Interviewer: A phenylalanine sits among polar and charged side chains on the helical face of this target, a DUF1904 domain-containing protein from Mollicutes.

The target sequence is: MPIIKFSGLEKEQVNQFSKNIQTIAELVKADPKNIFVIWENSEVFVTEPSTKPIYVTVEWMARPDKEQLLADFIVDYFKDYSQKVWVFFTDVNSKLYAHRKKLG

The starting nanobody is: EVQLVESGGGLVQPGGSLRLSCAASGFTLSPVNIIGWVRRAPGKGEELVARIFQLIGDTYYADSVKGRFTISADISKNTAYLQMNSLRVEDTAVYYCARLLSLKTYRNPNNIWGQGTLVTVSS

Modelled complex:
Amino acid sequence: MPIIKFSGLEKEQVNQFSKNIQTIAELVKADPKNIFVIWENSEVFVTEPSTKPIYVTVEWMARPDKEQLLADFIVDYFKDYSQKVWVFFTDVNSKLYAHRKKLG
Amino acid sequence: EVQLVESGGGLVQPGGSLRLSCAASGFTLSPVNIIGWVRRAPGKGEELVARIFQLIGDTYYADSVKGRFTISADISKNTAYLQMNSLRVEDTAVYYCARLLSLKTYRNPNNIWGQGTLVTVSS
């Protein structure tokens, strides 16, 4: 269940990226219903603002075998817009709760 | 405006060759784009002929065209291609280029489609 969070983009740029959820699911062998794309309405400040920096955090159950694939997809998707796309992965634990029970 | 424009169709004899082009405008082709060719023959349904996903080096060809057709993309020219060799009468169809949003199906409503180019194989 990757939760993909974007900072440094406009809402519509993230909306257009989200049209690729099915492709991403197939790429990393995940259920597309478990992929979330979040627009964080925030700015990224760096020493070289002309790079149009994008800060991406991915909250994911440990999938080290798929991290490079997802990161490459994100970086390549934005490469014509930004010169500085940083993708960080945060391993989430199995403490997932929904419907009044533990799911993970 | 986001568009795909096909070209290179025409009339050709059996055994001949054609190269179809699919020029993207309003967006830049990149290795993350899935590009496909779908054909529709008179009185028949649609068939996914070929698909390329350069990010992982993945290609697909329908059994009916394997060994005869080659899909490729030239990112520097913002264009995808379908090289069609050893053409047969049954290859006669309108060929559509598409930017797909799945490796498994071409039926996503958010796909981008060209207007199609006619290929006629006839002696």
């Amino acid at each position: 269940m990757p939760i993909i969070k974007f900072s440094g983009l406009e809402k519509e740029q993230v909306n257009q990226f989200s049209k690729n959820i099915q492709t991403i699911a197939e790429l990393v062998k995940a259920d597309p219903k478990n992929i979330f794309v979040i627009w964080e309405n925030s700015e990224v400040f760096v020493t070289e603002p002309s790079t149009k920096p994008i800060y991406v955090t991915v909250e994911w159950m440990a999938r080290p075998d798929k991290e490079q694939l997802l990161a490459d997809f994100i970086v390549d998707y934005f490469k014509d817009y930004s010169q500085k796309v940083w993708v960080f992965f945060t391993d989430v634990n199995s403490k997932l709760y929904a419907h009044r029970k533990k799911l993970g | 405006e986001v568009q795909l424009v096909e070209s290179g169709g025409g009339l050709v004899q059996p055994g001949g060759s054609l190269r179809l082009s699919c020029a993207a405008s309003g967006f830049t082709l990149s290795p993350v784009n899935i590009i496909g060719w779908v054909r529709r023959a008179p009185g028949k349904g649609e068939e996914l002929v070929a698909r390329i996903f350069q990010l992982i080096g993945d290609t697909y060809y329908a059994d009916s065209v394997k060994g005869r057709f080659t899909i490729s993309a030239d990112i520097s020219k913002n264009t995808a291609y379908l090289q069609m060799n050893s053409l047969r009468v049954e290859d006669t169809a309108v060929y559509y280029c598409a930017r797909l949003l799945s490796l498994k199906t071409y039926r996503n409503p958010n796909n981008i489609w060209g207007q199609g180019t006619l290929v006629t194989v006839s002696s």

How do they meet?

Designer: Every structure and outcome here is a computed prediction, with no experimental measurement behind it. Numbering runs sequentially along each chain. The binder's CDR1 and CDR2 both reach that phenylalanine, F73, while CDR3 lies along the target's K19, T23 and E26. Each trial is compared with the baseline, the best design so far, and only mutations that rank higher are carried forward.

Interviewer: How does P31S in CDR1 fare?

Designer: It ranks higher and enters the baseline. Proline only rests against the target's D76, whereas serine can donate a hydrogen bond to it. CDR2 also gains contacts with the target's L27, D72 and F73, so the benefit may extend beyond that bond.

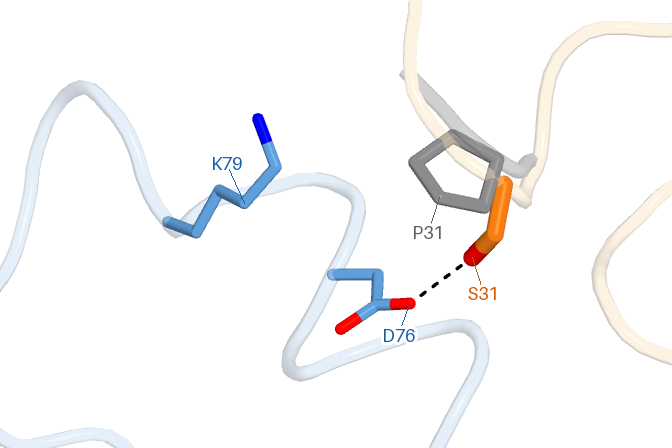
P31S beside target D76 and K79, with the old side chain gray, the new one orange and target residues blue. Throughout, dashed lines are the polar contacts of just the one model drawn; the text goes by what most predictions agree on, which may be fewer bonds.

Interviewer: What about Q54R/Y106I/R107S, spanning CDR2 and CDR3?

Designer: The calculation favors it, and all three are kept. None of these positions touches the target steadily, before or after. The binder's L101 gains contact with target N20, but the contacts do not reveal which mutation helps.

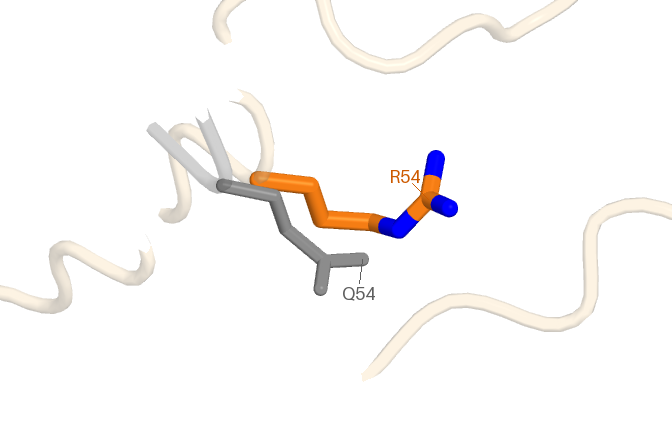
Q54R, with no target residue close enough to draw.

Interviewer: And N110Y in CDR3?

Designer: That ranks lower. Asparagine only grazes the target's K19, while tyrosine settles against it. Added contact is no guarantee of improvement, and here it leaves the decline unexplained.

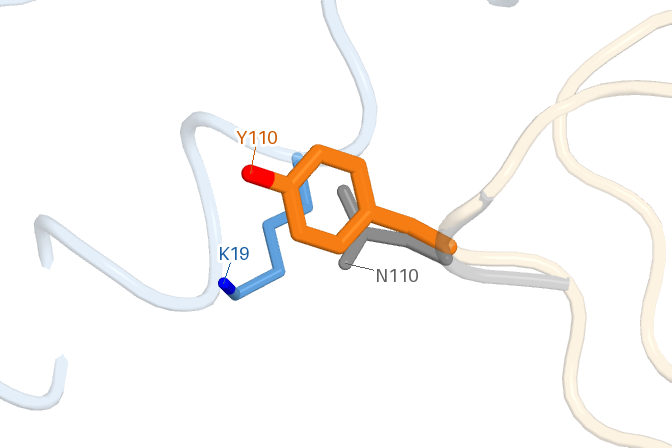
N110Y beside target K19.

Interviewer: What happens with S102N/L103N/K104H, also in CDR3?

Designer: It is strongly disfavored. In the baseline, this stretch gathers around the target's E26: S102 and the L103 backbone hydrogen-bond to it, and L103 and K104 lie against it. The variant cannot be placed reliably on the target, and no single mutation can be blamed.

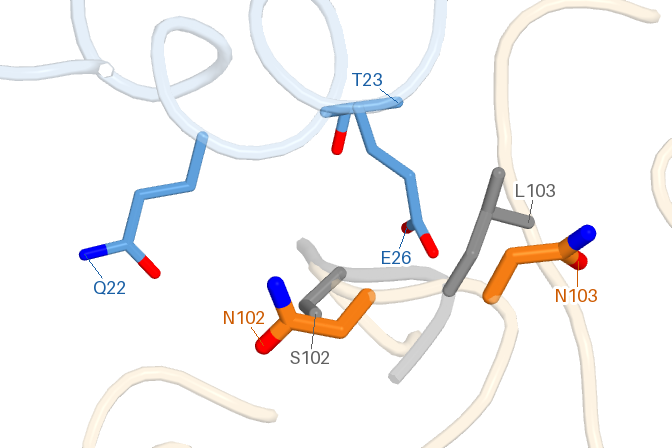
S102N/L103N near target Q22, T23 and E26.

Interviewer: Suppose S107R restores the starting arginine in CDR3?

Designer: The ranking is essentially unchanged, so serine stays. Neither residue makes lasting contact with the target. This suggests that the earlier triple mutation owes its gain to Q54R, Y106I or both.

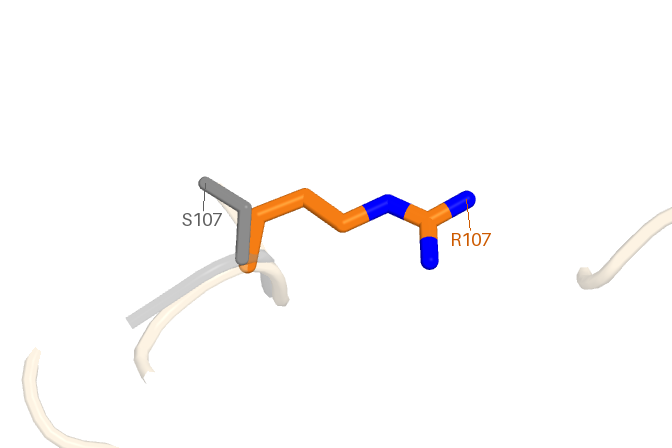
S107R, with no target residue near enough to show.

Interviewer: How does S102D in CDR3 compare?

Designer: It ranks far lower. Serine's hydrogen bond to the target's E26 disappears, and aspartate lies against target Q22 instead. A hydroxyl can donate to a carboxylate, whereas another carboxylate probably repels it. A new contact between binder L55 and target L27 does not compensate.

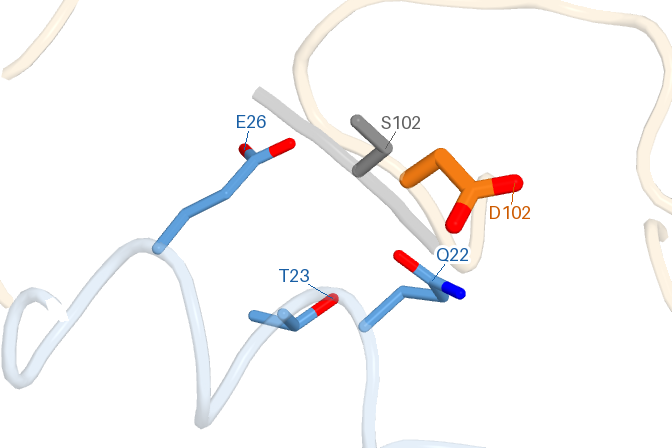
S102D near target Q22, T23 and E26.

Interviewer: And removing that side chain with S102G?

Designer: The calculation disfavors it. Glycine's backbone hydrogen-bonds to the target's T23, but the bond to E26 is gone. The binder's L101 also loses its backbone bond to T23 and its contact with target N20. Serine may therefore both engage E26 and steady the loop.

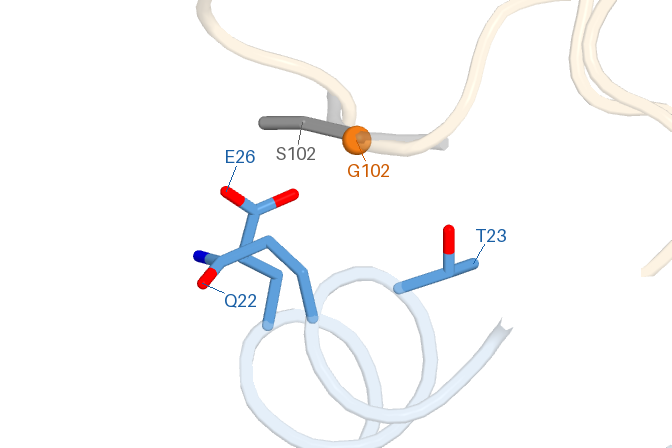
S102G with target Q22, T23 and E26.

Interviewer: What does the larger side chain of L101W do in CDR3?

Designer: It lowers the ranking. Like leucine, tryptophan lies against the target's K19 and N20 and bonds to T23 through its backbone. However, a backbone-to-backbone hydrogen bond with T23 is lost, perhaps because the bulky ring shifts the loop.

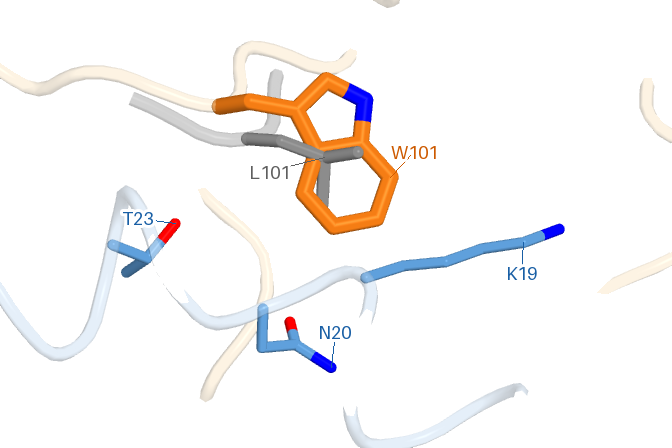
L101W beside target K19, N20 and T23.

Interviewer: Does L103I, in the same loop, make a difference?

Designer: It comes out about level, and leucine stays. Isoleucine preserves both the packing against target E26 and the backbone bond to it. Elsewhere, binder S102 gains a backbone bond to target T23 while binder F53 loses target F73, changes that may offset each other.

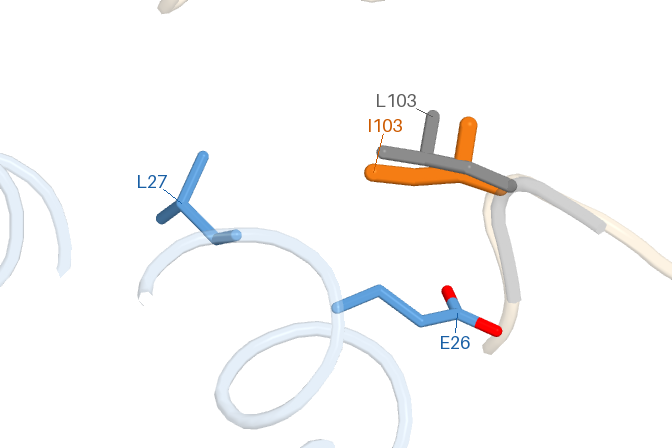
L103I beside target E26 and L27.

Interviewer: Back in CDR1, what about I34P?

Designer: This is favored by the calculation and joins the baseline. Both residues rest on the target's T23, so the differences lie elsewhere. Binder N33 gains a hydrogen bond to target N20, and T23 gains a backbone bond from binder S102 and packing from L103. The binder's L101 and K104 loosen from N20 and E26, respectively. Proline restricts the backbone, which may seat the loops better around T23.

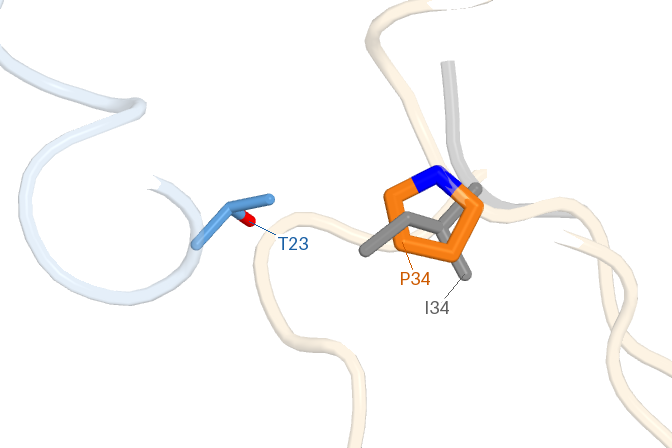
I34P beside target T23.

Interviewer: How does nearby V32L do?

Designer: It falls far below the baseline. Valine nestles against the target's F73, D76 and Y77, a largely aromatic patch suited to a compact hydrophobic group. With leucine, no dependable arrangement of the complex emerges, possibly because the longer side chain does not fit.

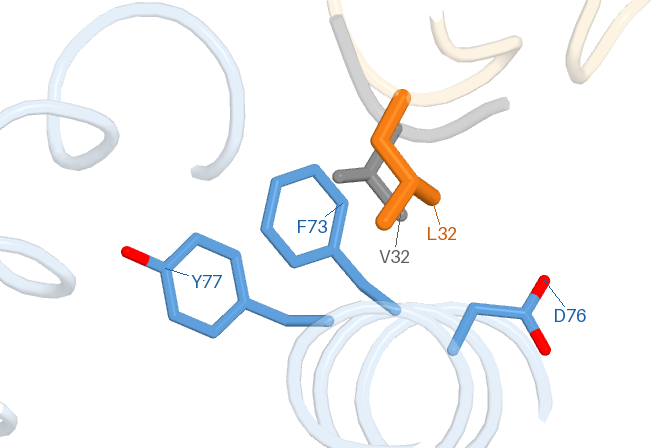
V32L among target F73, D76 and Y77.

Interviewer: What about reversing a CDR3 charge with K104E?

Designer: That is disfavored. Lysine only brushes the target's E26 in this baseline, but glutamate lies against it, bringing two negative charges together. Repulsion is the likely cost, even at a position that previously offers little contact.

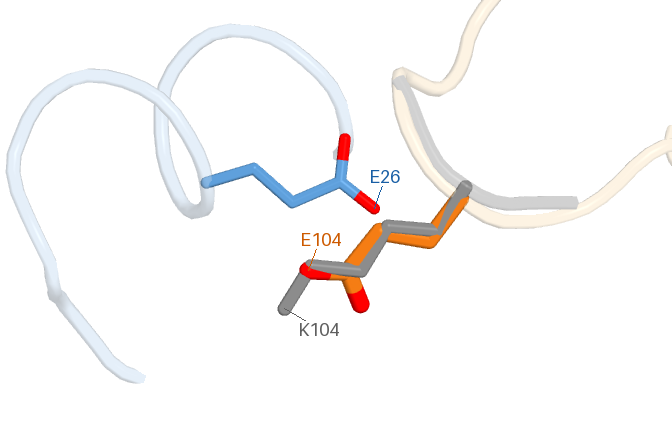
K104E beside target E26.

Interviewer: And L101I in that loop?

Designer: It ranks much lower. Isoleucine keeps backbone bonding to the target's T23 but loses leucine's packing against K19. The binder's S102 and L103 also lose their contacts with T23. Together with the tryptophan result, this suggests that leucine's particular shape matters beyond its hydrophobicity.

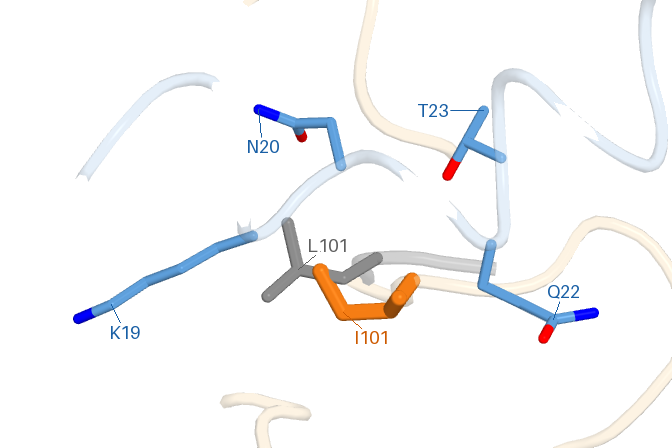
L101I near target K19, N20, Q22 and T23.

Interviewer: Where does P34D in CDR1 land?

Designer: Far lower in the ranking. Proline sits against the target's T23, while the aspartate variant has no trustworthy placement. Both isoleucine and proline offer a nonpolar surface here, so burying a charge is plausibly the problem.

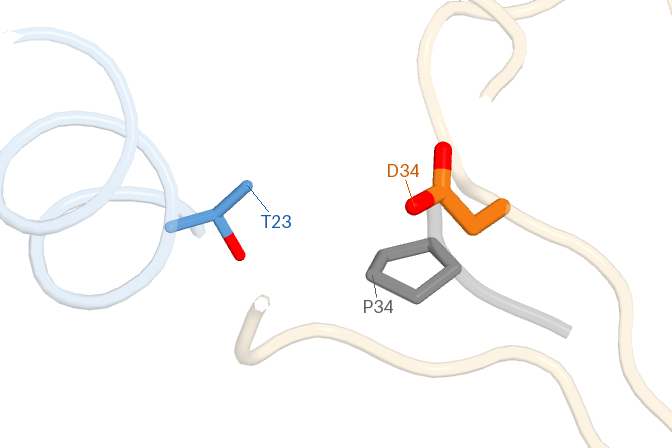
P34D beside target T23.

Interviewer: What comes of T28N/N33L/L103H, across CDR1 and CDR3?

Designer: The calculation heavily disfavors it. In the baseline, T28 hardly reaches target D80, N33 hydrogen-bonds to target N20, and L103 engages target T23 and E26. Leucine cannot reproduce asparagine's side-chain hydrogen bonding, but the variant's position is too uncertain to read contacts from, and the three effects cannot be separated.

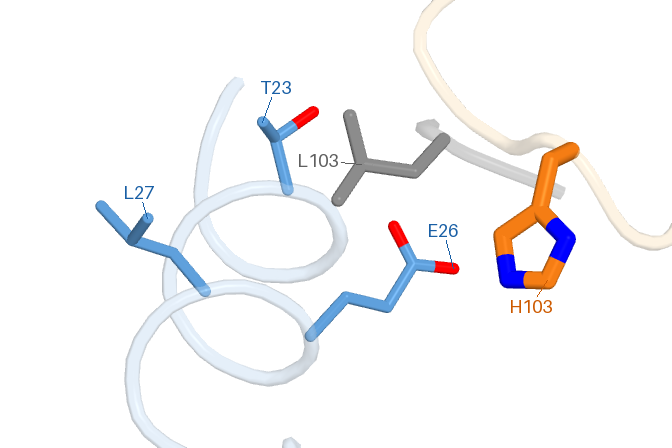
L103H, with the variant laid onto the earlier design's pose, near target T23, E26 and L27.

Interviewer: And S31N/S102N/K104Y, in the same two loops?

Designer: This combination ranks far lower. The asparagines retain hydrogen bonds to the target's D76 and E26 and add packing, while tyrosine, like lysine, only skims E26. Target T23 gains a backbone bond with binder L101 but loses its contacts with positions 102 and 103, and binder N110 leaves target K19. The larger side chains may unseat CDR3, though none is tested alone.

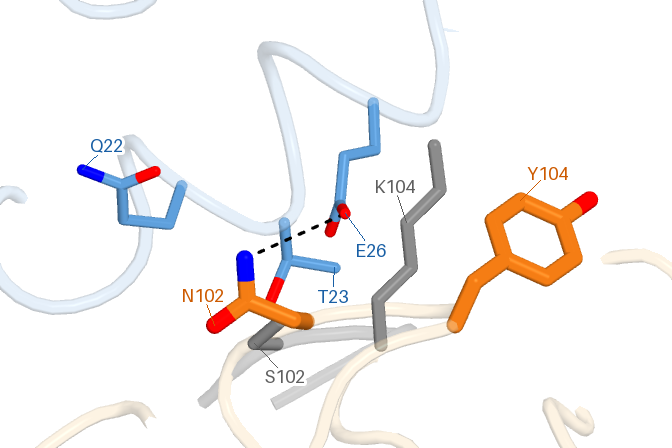
S102N/K104Y near target Q22, T23 and E26.

Interviewer: What if L103V shortens that CDR3 side chain?

Designer: It is sharply disfavored. Valine keeps the packing and backbone bond with target E26 but no longer reaches target T23. Lost reach could explain the drop, and would fit the tolerance of the longer isoleucine, although that trial uses an earlier baseline.

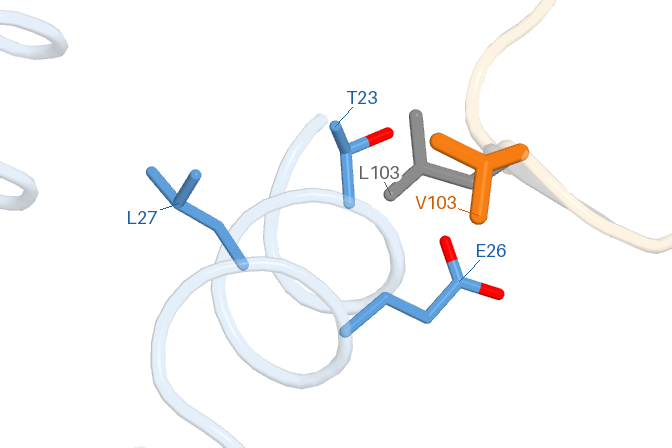
L103V beside target T23, E26 and L27.

Interviewer: How does S31N/L55H/I56W fare, across CDR1 and CDR2?

Designer: It ranks far beneath the baseline. There, S31 bonds to target D76, L55 lies across target D72, F73 and D76, and I56 meets target L27. The variant yields no reliable complex. A polar ring and a bulky one may disrupt CDR2's aliphatic packing, but each mutation's share is unknown.

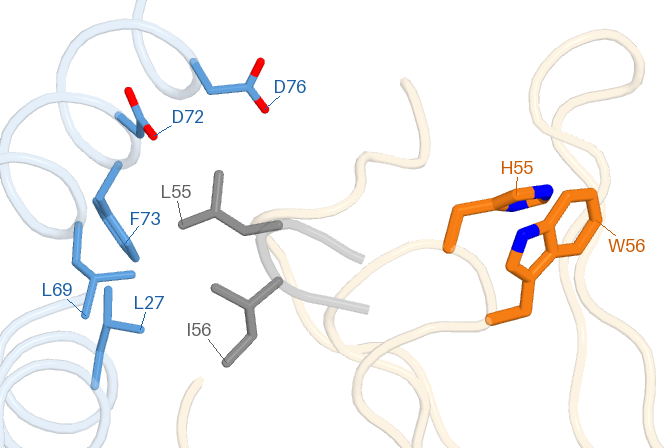
L55H/I56W, with the variant laid onto the earlier design's pose, near target L27, L69, D72, F73 and D76.

Interviewer: And V32I in CDR1?

Designer: It ranks lower. Isoleucine keeps valine's contacts with the target's F73 and Y77 but loses D76. As with leucine, one extra carbon seems more than this spot comfortably accepts.

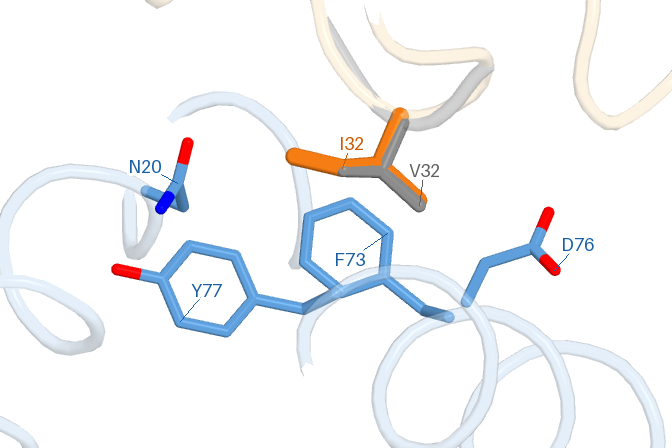
V32I among target N20, F73, D76 and Y77.

Interviewer: Which design ranks highest overall?

Designer: The one carrying P31S/I34P/Q54R/Y106I/R107S. It ranks far above the start, and its interface is predicted with confidence.

Its sequence is: EVQLVESGGGLVQPGGSLRLSCAASGFTLSSVNPIGWVRRAPGKGEELVARIFRLIGDTYYADSVKGRFTISADISKNTAYLQMNSLRVEDTAVYYCARLLSLKTISNPNNIWGQGTLVTVSS

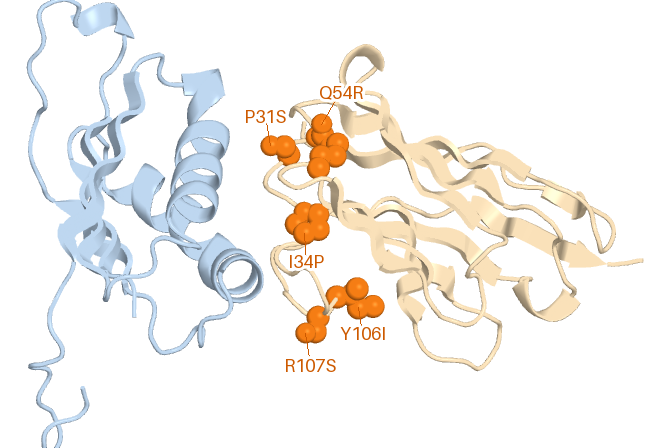
The whole final complex, with the target pale blue, the binder pale orange and side chains that differ from the start as orange spheres.

Interviewer: So what does this target want from a binder?

Designer: The predictions favor small hydrogen-bond donors facing its acids: binder S31 at target D76, and S102 at E26. They also favor closely fitted nonpolar side chains, with valine at binder position 32 against target F73, D76 and Y77, proline at 34 against T23, and leucines at 101 and 103 reaching K19 and T23 while their backbones bond to the helix.

The modelled interface also uses binder N33 to bond with target N20, N110 to meet K19, and the hydrophobic F53, L55 and I56 to cover the target's surface around L27 and F73, though their individual roles are less well tested.

The predictions disfavor acidic residues at binder positions 34, 102 and 104, glycine at 102, extra bulk at 32, 101 or 110, isoleucine at 101 and valine at 103. On this helical face, side-chain shape appears to matter even between chemically similar residues.